Target: N-acetylmuramoyl-L-alanine amidase from Nesterenkonia

Target sequence: MTQNVIWKTSPNRTVGRGGVAVDRIVIHYIVGNLAACDATFLNPDSQVSAHYGIGEGRIHQYVSVHNTAWHSGNFGFNQRSIGIEHSATPERPPTTQTLNMSIARCLTLCRQFNLNPLTAIVPHDSVVPTACPGTVDWEYIRDRTAAQM

Starting minibinder sequence: MKKLENVKVLEVKTKKNEIVYEDKDYKIVFVEQEIKGIDKNGKEVIKPIKEMVAFDKETGDALEPISSDGKYVYLSIEEQFKIVLKFIEELKKR

Predicted starting complex, target first:
């Protein structure tokens, strides 16, 4: 099934990736819902973004995969990675629908960029000290994506 | 994007998402997002963002023109369409 992607241009991005190849997908949680994700990423003062936000049966795309989103807390890692946000909070894990949509997107990305999900899919807290991705079971996303390659 | 400068964004609503060109591999969609926010004076504002967006039909991804430098959204929709159509044609040569 084709995923329904809604484009919502974010000002918080760098054009291009500085010649750096994409080799990571970083799993995040919003600490909120998809509407909160929209407001944050279209707000220039936030100075943060991700490529995708997933929640409530929808997937939004804020930054082209060919451009650098500001999501990991490390610019060099931003250049080499794709950031995916998930509707979740510390008290509310993502729904099964959100996880399934994330797995489908990760499959598309891994095929597009010729990535091994077992090495490419990583949690945000592997890049910088953070509570993110919180209640998002990033290992489940990684393992299910790998099983479906 | 200078359109959103000094605006605290509260809500983003998709107003239009209309296919205006399509071929075997790509489509161009006219997208209008309505931005509701608060300006620097604390006053509620509503601002549109209108954009011609290329989509890759195989991946479902939106594609932004690589040569975009932050001026794209200020161009007329006609100019945006020409840029995006040229971008798609260049991708087909690869």
């Amino acid at each position: 099934m084709t995923q329904n992607v809604i484009w919502k241009t974010s000002p918080n991005r760098t054009v291009g990736r500085g010649g750096v190849a994409v080799d990571r997908i970083v799993i995040h949680y919003i600490v909120g819902n998809l509407a909160a994700c929209d407001a944050t990423f279209l707000n220039p003062d936030s100075q943060v973004s991700a490529h995708y936000g997933i929640g409530e049966g929808r997937i939004h795309q804020y930054v082209s995969v060919h451009n650098t989103a500001w999501h990991s807390g490390n610019f060099g890692f931003n250049q080499r990675s794709i950031g995916i946000e998930h509707s979740a909070t510390p008290e509310r894990p993502p729904t099964t629908q959100t996880l399934n949509m994330s797995i489908a997107r990760c499959l598309t990305l891994c095929r597009q960029f010729n990535l091994n999900p077992l090495t490419a899919i990583v949690p945000h807290d592997s890049v910088v000290p953070t509570a993110c991705p919180g209640t998002v079971d990033w290992e489940y996303i990684r393992d299910r994506t790998a099983a479906q390659m | 994007m200078k359109k959103l400068e000094n605006v605290k964004v509260l809500e983003v609503k998709t107003k239009k998402n209309e296919i205006v060109y399509e071929d075997k591999d790509y489509k161009i969609v006219f997208v209008e997002q309505e931005i509701k926010g608060i300006d620097k004076n604390g006053k509620e504002v509503i601002k549109p963002i209108k954009e011609m967006v290329a989509f890759d039909k195989e991946t479902g991804d939106a594609l932004e023109p690589i040569s975009s430098d932050g001026k794209y959204v200020y161009l007329s929709i006609e100019e945006q369409f020409k840029i995006v159509l040229k971008f798609i044609e260049e991708l087909k040569k690869r």

All structures and binding outcomes here are computer predictions, and none was measured.

## Design 1: V9E, T14V, D61S

In the starting binder, Val9 lay against the target's Ala39 and Asn43, and Thr14 grazed Ile6 and Lys8. Binder Asp61 formed a hydrogen bond with the target's Tyr52 and a salt bridge with Arg105.

The three mutations were predicted to weaken binding greatly and were dropped. No reliable bound structure emerged. Serine may be too short to reach Tyr52, and glutamate may suit the Ala39 surface poorly, but the effects could not be separated.

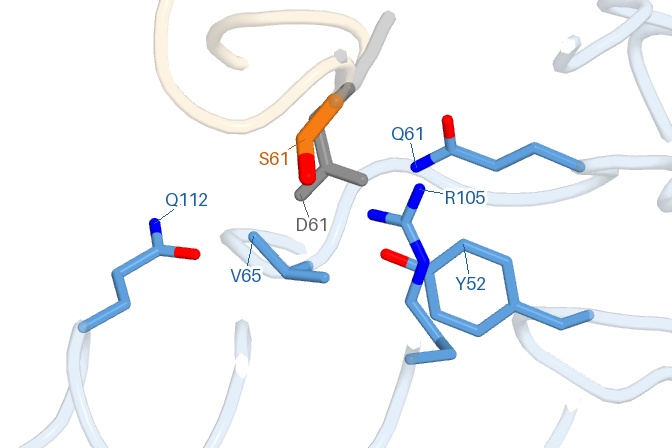
D61S, overlaid on the earlier pose near target Tyr52 and Arg105, with the old side chain gray, the new one orange and target residues blue. The close-ups each come from a single predicted structure, whose polar contacts are dashed; the text counts only contacts that most of the models share.

## Design 2: K36R, S68P, F87Y

Binder Lys36, on the second strand, and Phe87, in the helix, had no lasting contact with the target. Ser68, in a loop, only brushed the target's Arg13 and Val15.

Predicted binding was essentially unchanged, so the starting design stayed. None of the new residues engaged the target consistently, which probably explains why even a rigid proline was tolerated.

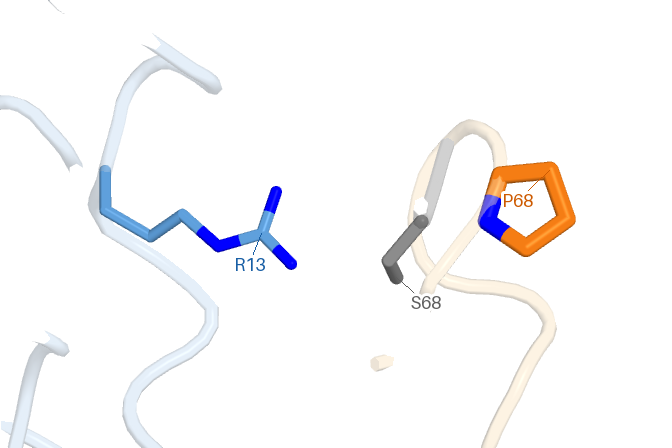
S68P with the target's Arg13.

## Design 3: I49F, A62R, I66V

Binder Ala62, on the fourth strand, rested on the target's Trp7, and its backbone hydrogen-bonded to the target's Gln61. Binder Ile49 and Ile66 skimmed Thr9 and Val15, respectively.

This combination was predicted to diminish binding sharply and was discarded. The complex could not be modelled with confidence. A long, charged arginine may not fit where alanine sat against Trp7, although the other mutations could have contributed.

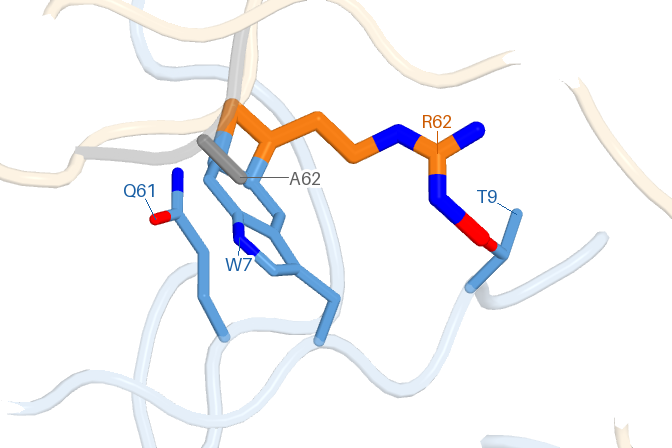
A62R beside the target's Trp7, Thr9 and Gln61.

## Design 4: N17Q

This mutation lengthened an amide side chain on the binder's first strand, where Asn17 made no persistent target contact.

It was predicted to weaken binding and was not kept. Gln17 found no steady partner either. Elsewhere, the binder's Val12 backbone gained a hydrogen bond to the target's Lys8, and its Gly60 backbone paired with that of Val5. These contacts do not explain the loss.

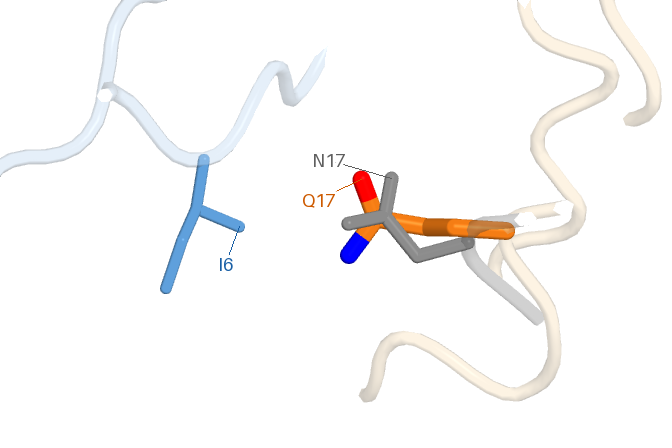
N17Q near the target's Ile6.

## Design 5: V9R, I35L, E51N

Binder Val9 sat on the target's Ala39 and Asn43, and Ile35 lightly touched Leu42. Binder Glu51, on the third strand, hydrogen-bonded to the target's Trp7 and lay against both Trp7 and Thr9.

A large drop in binding was predicted, leaving the starting design in place. There was no dependable model of the complex. As in design 1, a charged residue had replaced Val9, hinting that this spot prefers a compact nonpolar group, though neither design isolated it.

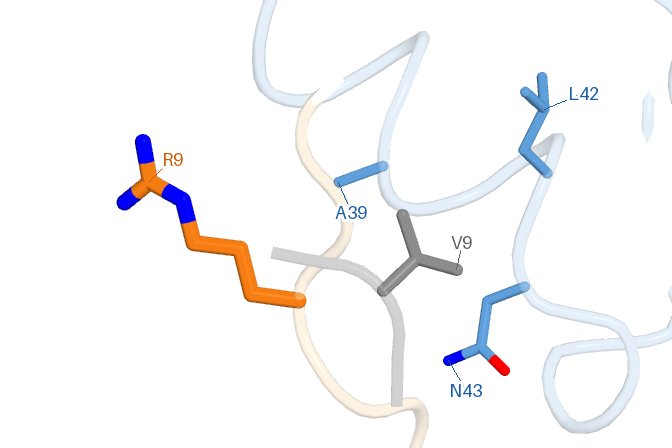
V9R, overlaid on the earlier pose beside the target's Ala39, Leu42 and Asn43.

## Design 6: D61Q

Binder Asp61, which bonded to the target's Tyr52 and paired with the charge of Arg105, was replaced by a longer, neutral residue.

The mutation was predicted to strengthen binding, and this became the best design so far. Binder Gln61 gave up the salt bridge but kept the Tyr52 hydrogen bond, added one to the target's Gln112 and leaned on Val65. The binder's Gly60 also bonded backbone to backbone with the target's Val5. The extra methylene probably let the polar tip reach both Tyr52 and Gln112, outweighing the lost charge pair.

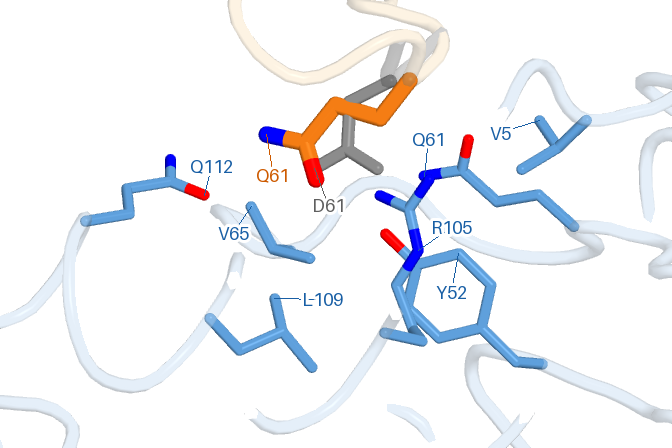
D61Q among target residues including Tyr52, Val65, Arg105 and Gln112.

## Design 7: N17Q

N17Q was made again, now on the design carrying D61Q, in which binder Asn17 just reached the target's Ile6.

Compared with the best design so far, it was predicted to diminish binding and was set aside. Gln17 still only grazed Ile6, while the binder's Val12 again gained a backbone hydrogen bond to the target's Lys8. The contacts offered no clear cause for the decline.

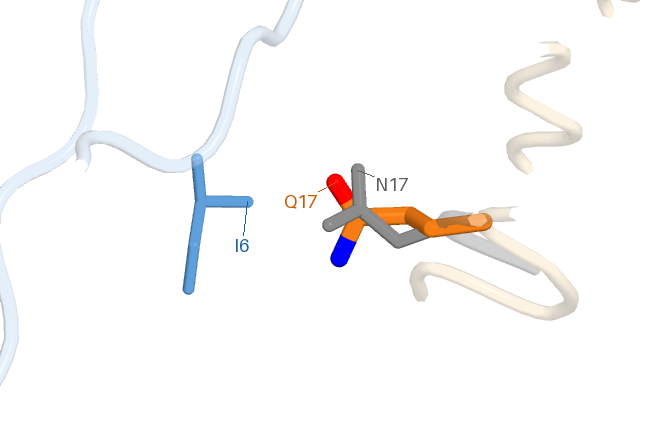
N17Q next to the target's Ile6.

## Design 8: K27R, I35F, Q61M

On the binder's second strand, Lys27 and Ile35 had marginal contact with the target's Asn4 and Leu42, respectively. Binder Gln61 hydrogen-bonded to Tyr52 and Gln112 and touched Val65.

Together the mutations were predicted to weaken binding severely, and none was retained. No trustworthy pose was found. Methionine has roughly glutamine's reach but lacks its hydrogen-bonding amide, a plausible cause, though the bulkier Phe35 or Arg27 may also have mattered.

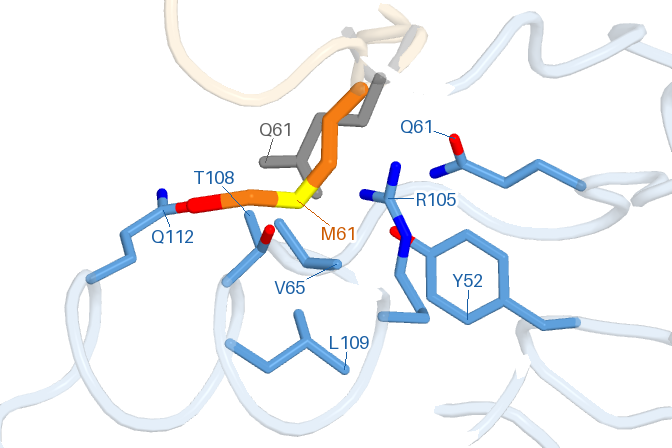
Q61M with target residues including Tyr52, Val65 and Gln112.

## Design 9: L4I, A62L, E64V

Binder Leu4 lay on the target's Leu42 and Pro44, while Ala62 contacted Trp7 and bonded through its backbone to the target's Gln61. In the following loop, binder Glu64 touched Trp7, formed a salt bridge with Arg13 and hydrogen-bonded to Asn67.

Predicted binding fell steeply, so the best design so far was unchanged. The binder had no convincing placement on the target. Valine cannot make Glu64's polar interactions, and leucine may crowd Trp7, so either could have been responsible.

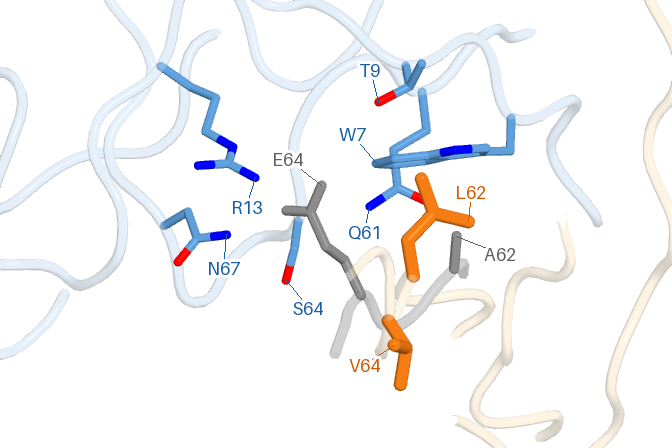
E64V and A62L, overlaid on the earlier pose near target residues including Trp7, Arg13 and Asn67.

## Design 10: G70N

This mutation added a side chain at Gly70, a binder loop residue with no regular target contact.

It was predicted to leave binding about the same and was not adopted. Asn70 only brushed the target's Arg13, apparently too far out on the rim to form a useful bond.

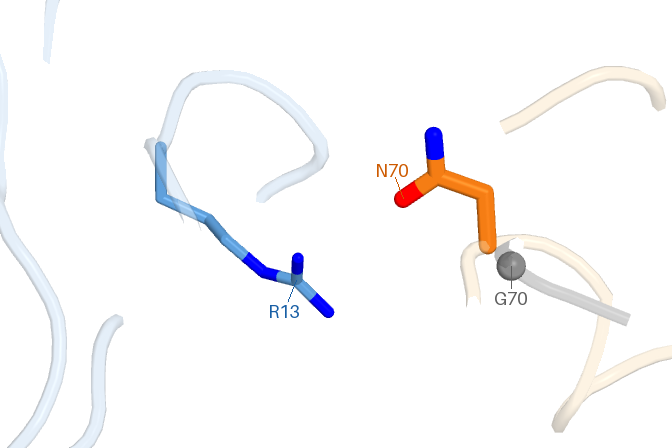
G70N near the target's Arg13.

## Design 11: E51R

The charge was reversed at binder Glu51, which hydrogen-bonded to the target's Trp7 and rested against Thr9.

This single mutation was predicted to diminish binding greatly and was rejected. Arg51 lost the Trp7 bond and kept only a faint contact with Thr9. Tryptophan's ring NH donates a hydrogen bond, which glutamate can accept and arginine's side chain cannot, so the position probably needs an acceptor.

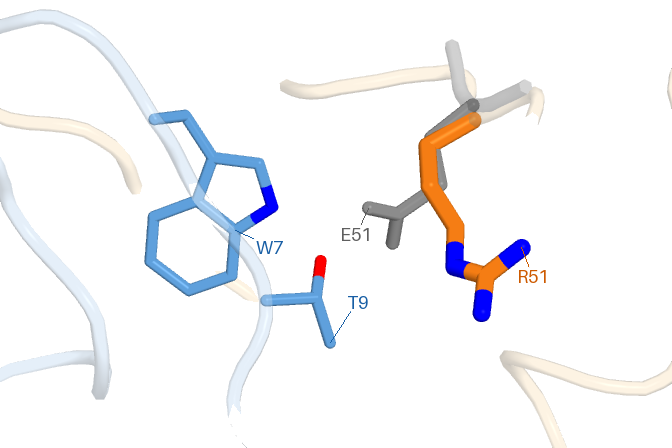
E51R beside the target's Trp7 and Thr9.

## Design 12: V9I, Q61E, E64D

Each mutation was chemically modest. Binder Val9 contacted the target's Ala39 and Asn43, Gln61 reached Tyr52, Gln112 and Val65, and Glu64 engaged Trp7, Arg13 and Asn67.

The set was predicted to weaken binding drastically and was not carried forward. No credible complex was obtained. Aspartate may fall short of Arg13 and Asn67, or isoleucine may be too large against the target helix bearing Ala39, but no single cause was established.

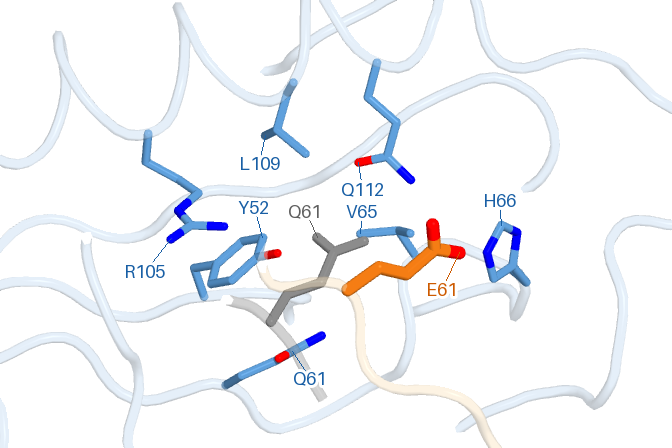
Q61E, overlaid on the earlier pose among target residues including Tyr52, Arg105 and Gln112.

## Design 13: N17Q, F55W, G60D

These mutations faced the target's N-terminal stretch. Binder Asn17 skimmed Ile6, Phe55 on the third strand grazed Val5 and Trp7, and Gly60 on the fourth paired with the backbone of Val5.

The trio was predicted to boost binding and was kept alongside D61Q, giving a new best design so far. Binder Gln17 now hydrogen-bonded to the backbone of the target's Val5 and Trp7 and lay against Ile6, while Trp55 covered Val5 and Trp7. Binder Asp60 touched Thr2, bonded to the backbone of Gln3 and Asn4, and used its own backbone to bond to Arg105. Binder Thr14 and Val31 also settled onto Ile6 and Trp7, respectively, and Val12 gained the backbone bond to Lys8.

The larger ring and new polar groups probably held this stretch from several sides. N17Q had twice been unfavorable alone, so its bonds may depend on the accompanying mutations, and none of the three can be credited individually.

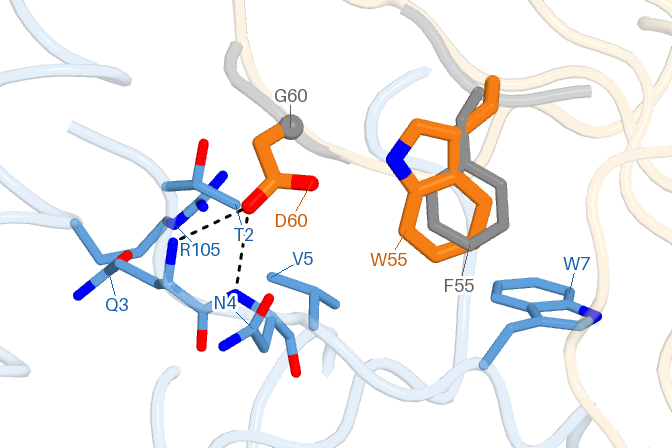
G60D and F55W along the target's Thr2, Gln3, Asn4, Val5 and Trp7, with Arg105.

## Design 14: L10F, E51K, D60S

Binder Leu10 had slight contact with the target's Ala39, and Glu51 engaged Trp7 and Thr9. Binder Asp60 contacted Thr2 and bonded to Gln3, Asn4 and Arg105.

The prediction was for much weaker binding, and the mutations were abandoned. The bound arrangement could not be predicted reliably. Lysine, like arginine in design 11, cannot accept the Trp7 hydrogen bond, making E51K a likely contributor. Serine may also have lost Asp60's hold on the target backbone.

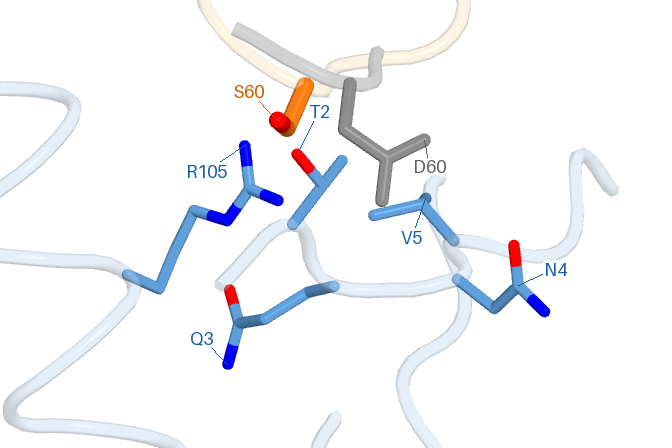
D60S with the target's Thr2, Gln3, Asn4, Val5 and Arg105.

## Design 15: Q33L, Q61E, I66F

Binder Gln33, on the second strand, hydrogen-bonded to the target's Trp7 backbone and lay along Lys8. Binder Gln61 contacted Tyr52, Gln112 and Val65, and Ile66 rested on His66.

Binding was predicted to hold roughly level, so the best design so far stood. Leu33 kept only the Lys8 contact, Glu61 kept its hydrogen bonds but left Val65, and Phe66 merely brushed Val15. Binder Thr14 lost Ile6, while Leu4 and Val9 gained Leu42 and Asp60 bonded to Thr2. Gains may have offset losses. Glutamate's tolerance here suggests that Q61E alone did not account for design 12.

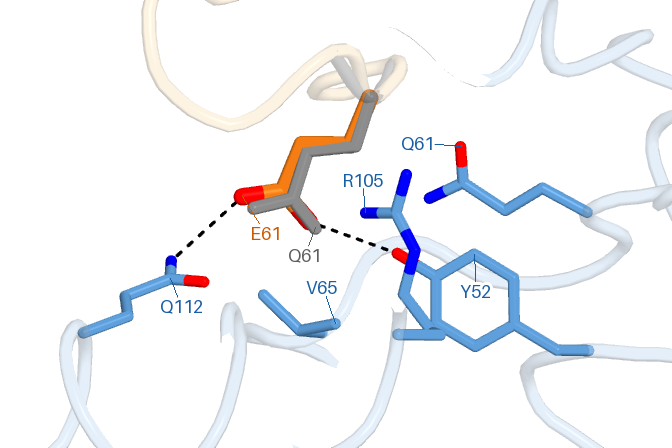
Q61E near the target's Tyr52, Val65, Arg105 and Gln112.

## Design 16: V12N, Q33N, E51N

Binder Val12 sat among the target's Lys8, Asp38 and Leu42, with a backbone bond to Lys8. Binder Gln33 and Glu51 both hydrogen-bonded to Trp7 and touched Lys8 and Thr9, respectively.

No appreciable change in binding was predicted, and the mutations were not taken up. Asn12 preserved most of valine's contacts and added a bond to the target's Asp38 backbone. Asn33 barely reached Trp7 and Lys8, while binder Leu4, Val9 and Ile35 closed onto Leu42. Asn51 retained the Trp7 bond, suggesting that a neutral acceptor can serve there and pointing toward the other mutations in design 5.

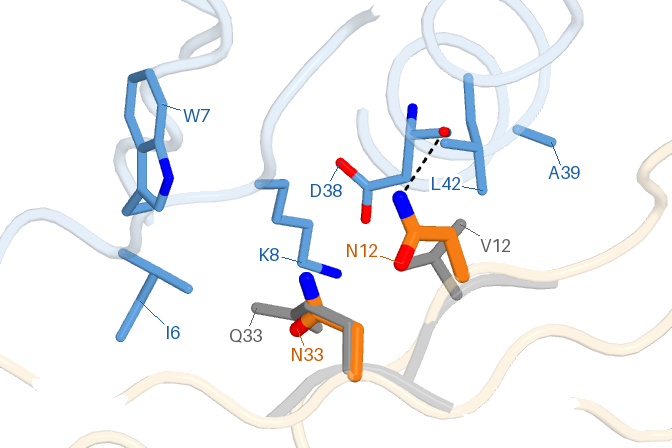
V12N and Q33N with target residues including Trp7, Lys8, Asp38 and Leu42.

## Design 17: K8D, Q17R, Q61E

Binder Lys8 grazed the target's Asn43, and Gln17 touched Ile6 while bonding to the Val5 and Trp7 backbone. Binder Gln61 engaged Tyr52, Gln112 and Val65.

These mutations were predicted to diminish binding and were left out. Asp8 gained a hydrogen bond to Asn43, Glu61 still bonded to Tyr52 and Gln112, and Asp60 picked up Val5. However, Arg17 lost the backbone bonds, and binder Thr14, Val31 and Ile66 came away from Ile6, Trp7 and His66. Since Q61E was tolerated in design 15, Q17R seems the likeliest cause, as arginine lacks an amide's ability to both donate and accept.

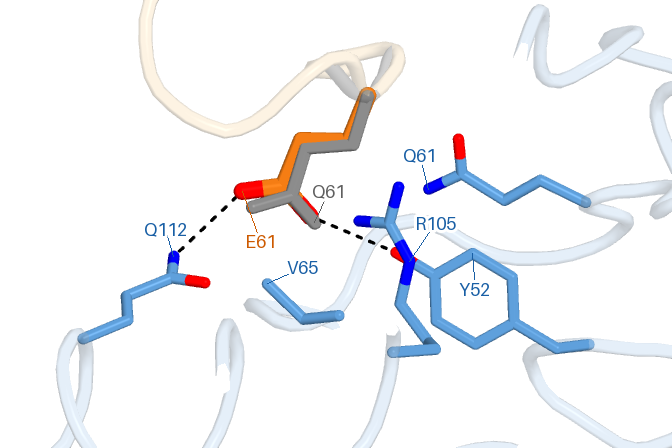
Q61E alongside the target's Tyr52, Val65, Arg105 and Gln112.

## What the predictions favor

The best design overall was design 13, carrying N17Q, F55W, G60D and D61Q. It had a confidently modelled interface and was predicted to bind far more strongly than the starting design.

Final sequence: MKKLENVKVLEVKTKKQEIVYEDKDYKIVFVEQEIKGIDKNGKEVIKPIKEMVAWDKETDQALEPISSDGKYVYLSIEEQFKIVLKFIEELKKR

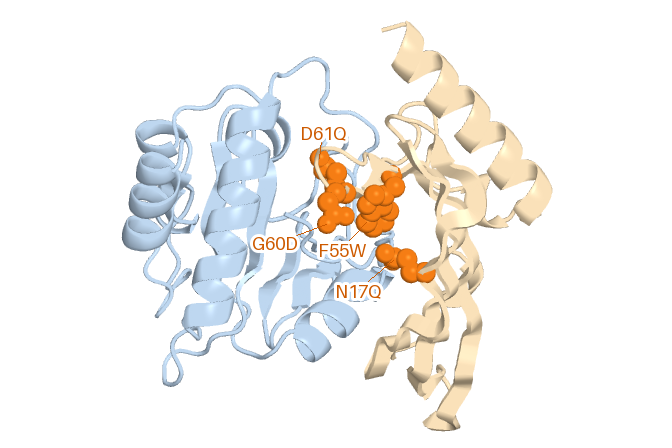
The final complex, with the target pale blue, the binder pale orange and side chains that differ from the start as orange spheres.

The predictions favored a binder that enclosed the target's N-terminal stretch, especially Trp7. Binder Val31, Val53, Trp55 and Ala62 supplied nonpolar surface there, and position 51 supplied a hydrogen-bond acceptor, either glutamate or, in one combination, asparagine. Gln17 and Asp60 bonded to the target's backbone and were favored as a set with Trp55.

At binder position 61, the predictions favored a polar side chain long enough to reach the target's Tyr52 and Gln112. Glutamine was best supported, while glutamate made the same bonds with mixed outcomes. Binder positions 12, 33 and 66 appeared more forgiving, and mutations at 36, 68, 70 and 87 made little difference.

The clearest thing to avoid was a positive side chain at binder position 51. More tentatively, because these mutations came in groups, the predictions favored keeping Val9 compact and uncharged, Ala62 small, Gln17 an amide once bonded to the target, and Glu64 long and acidic for the target's Arg13 and Asn67.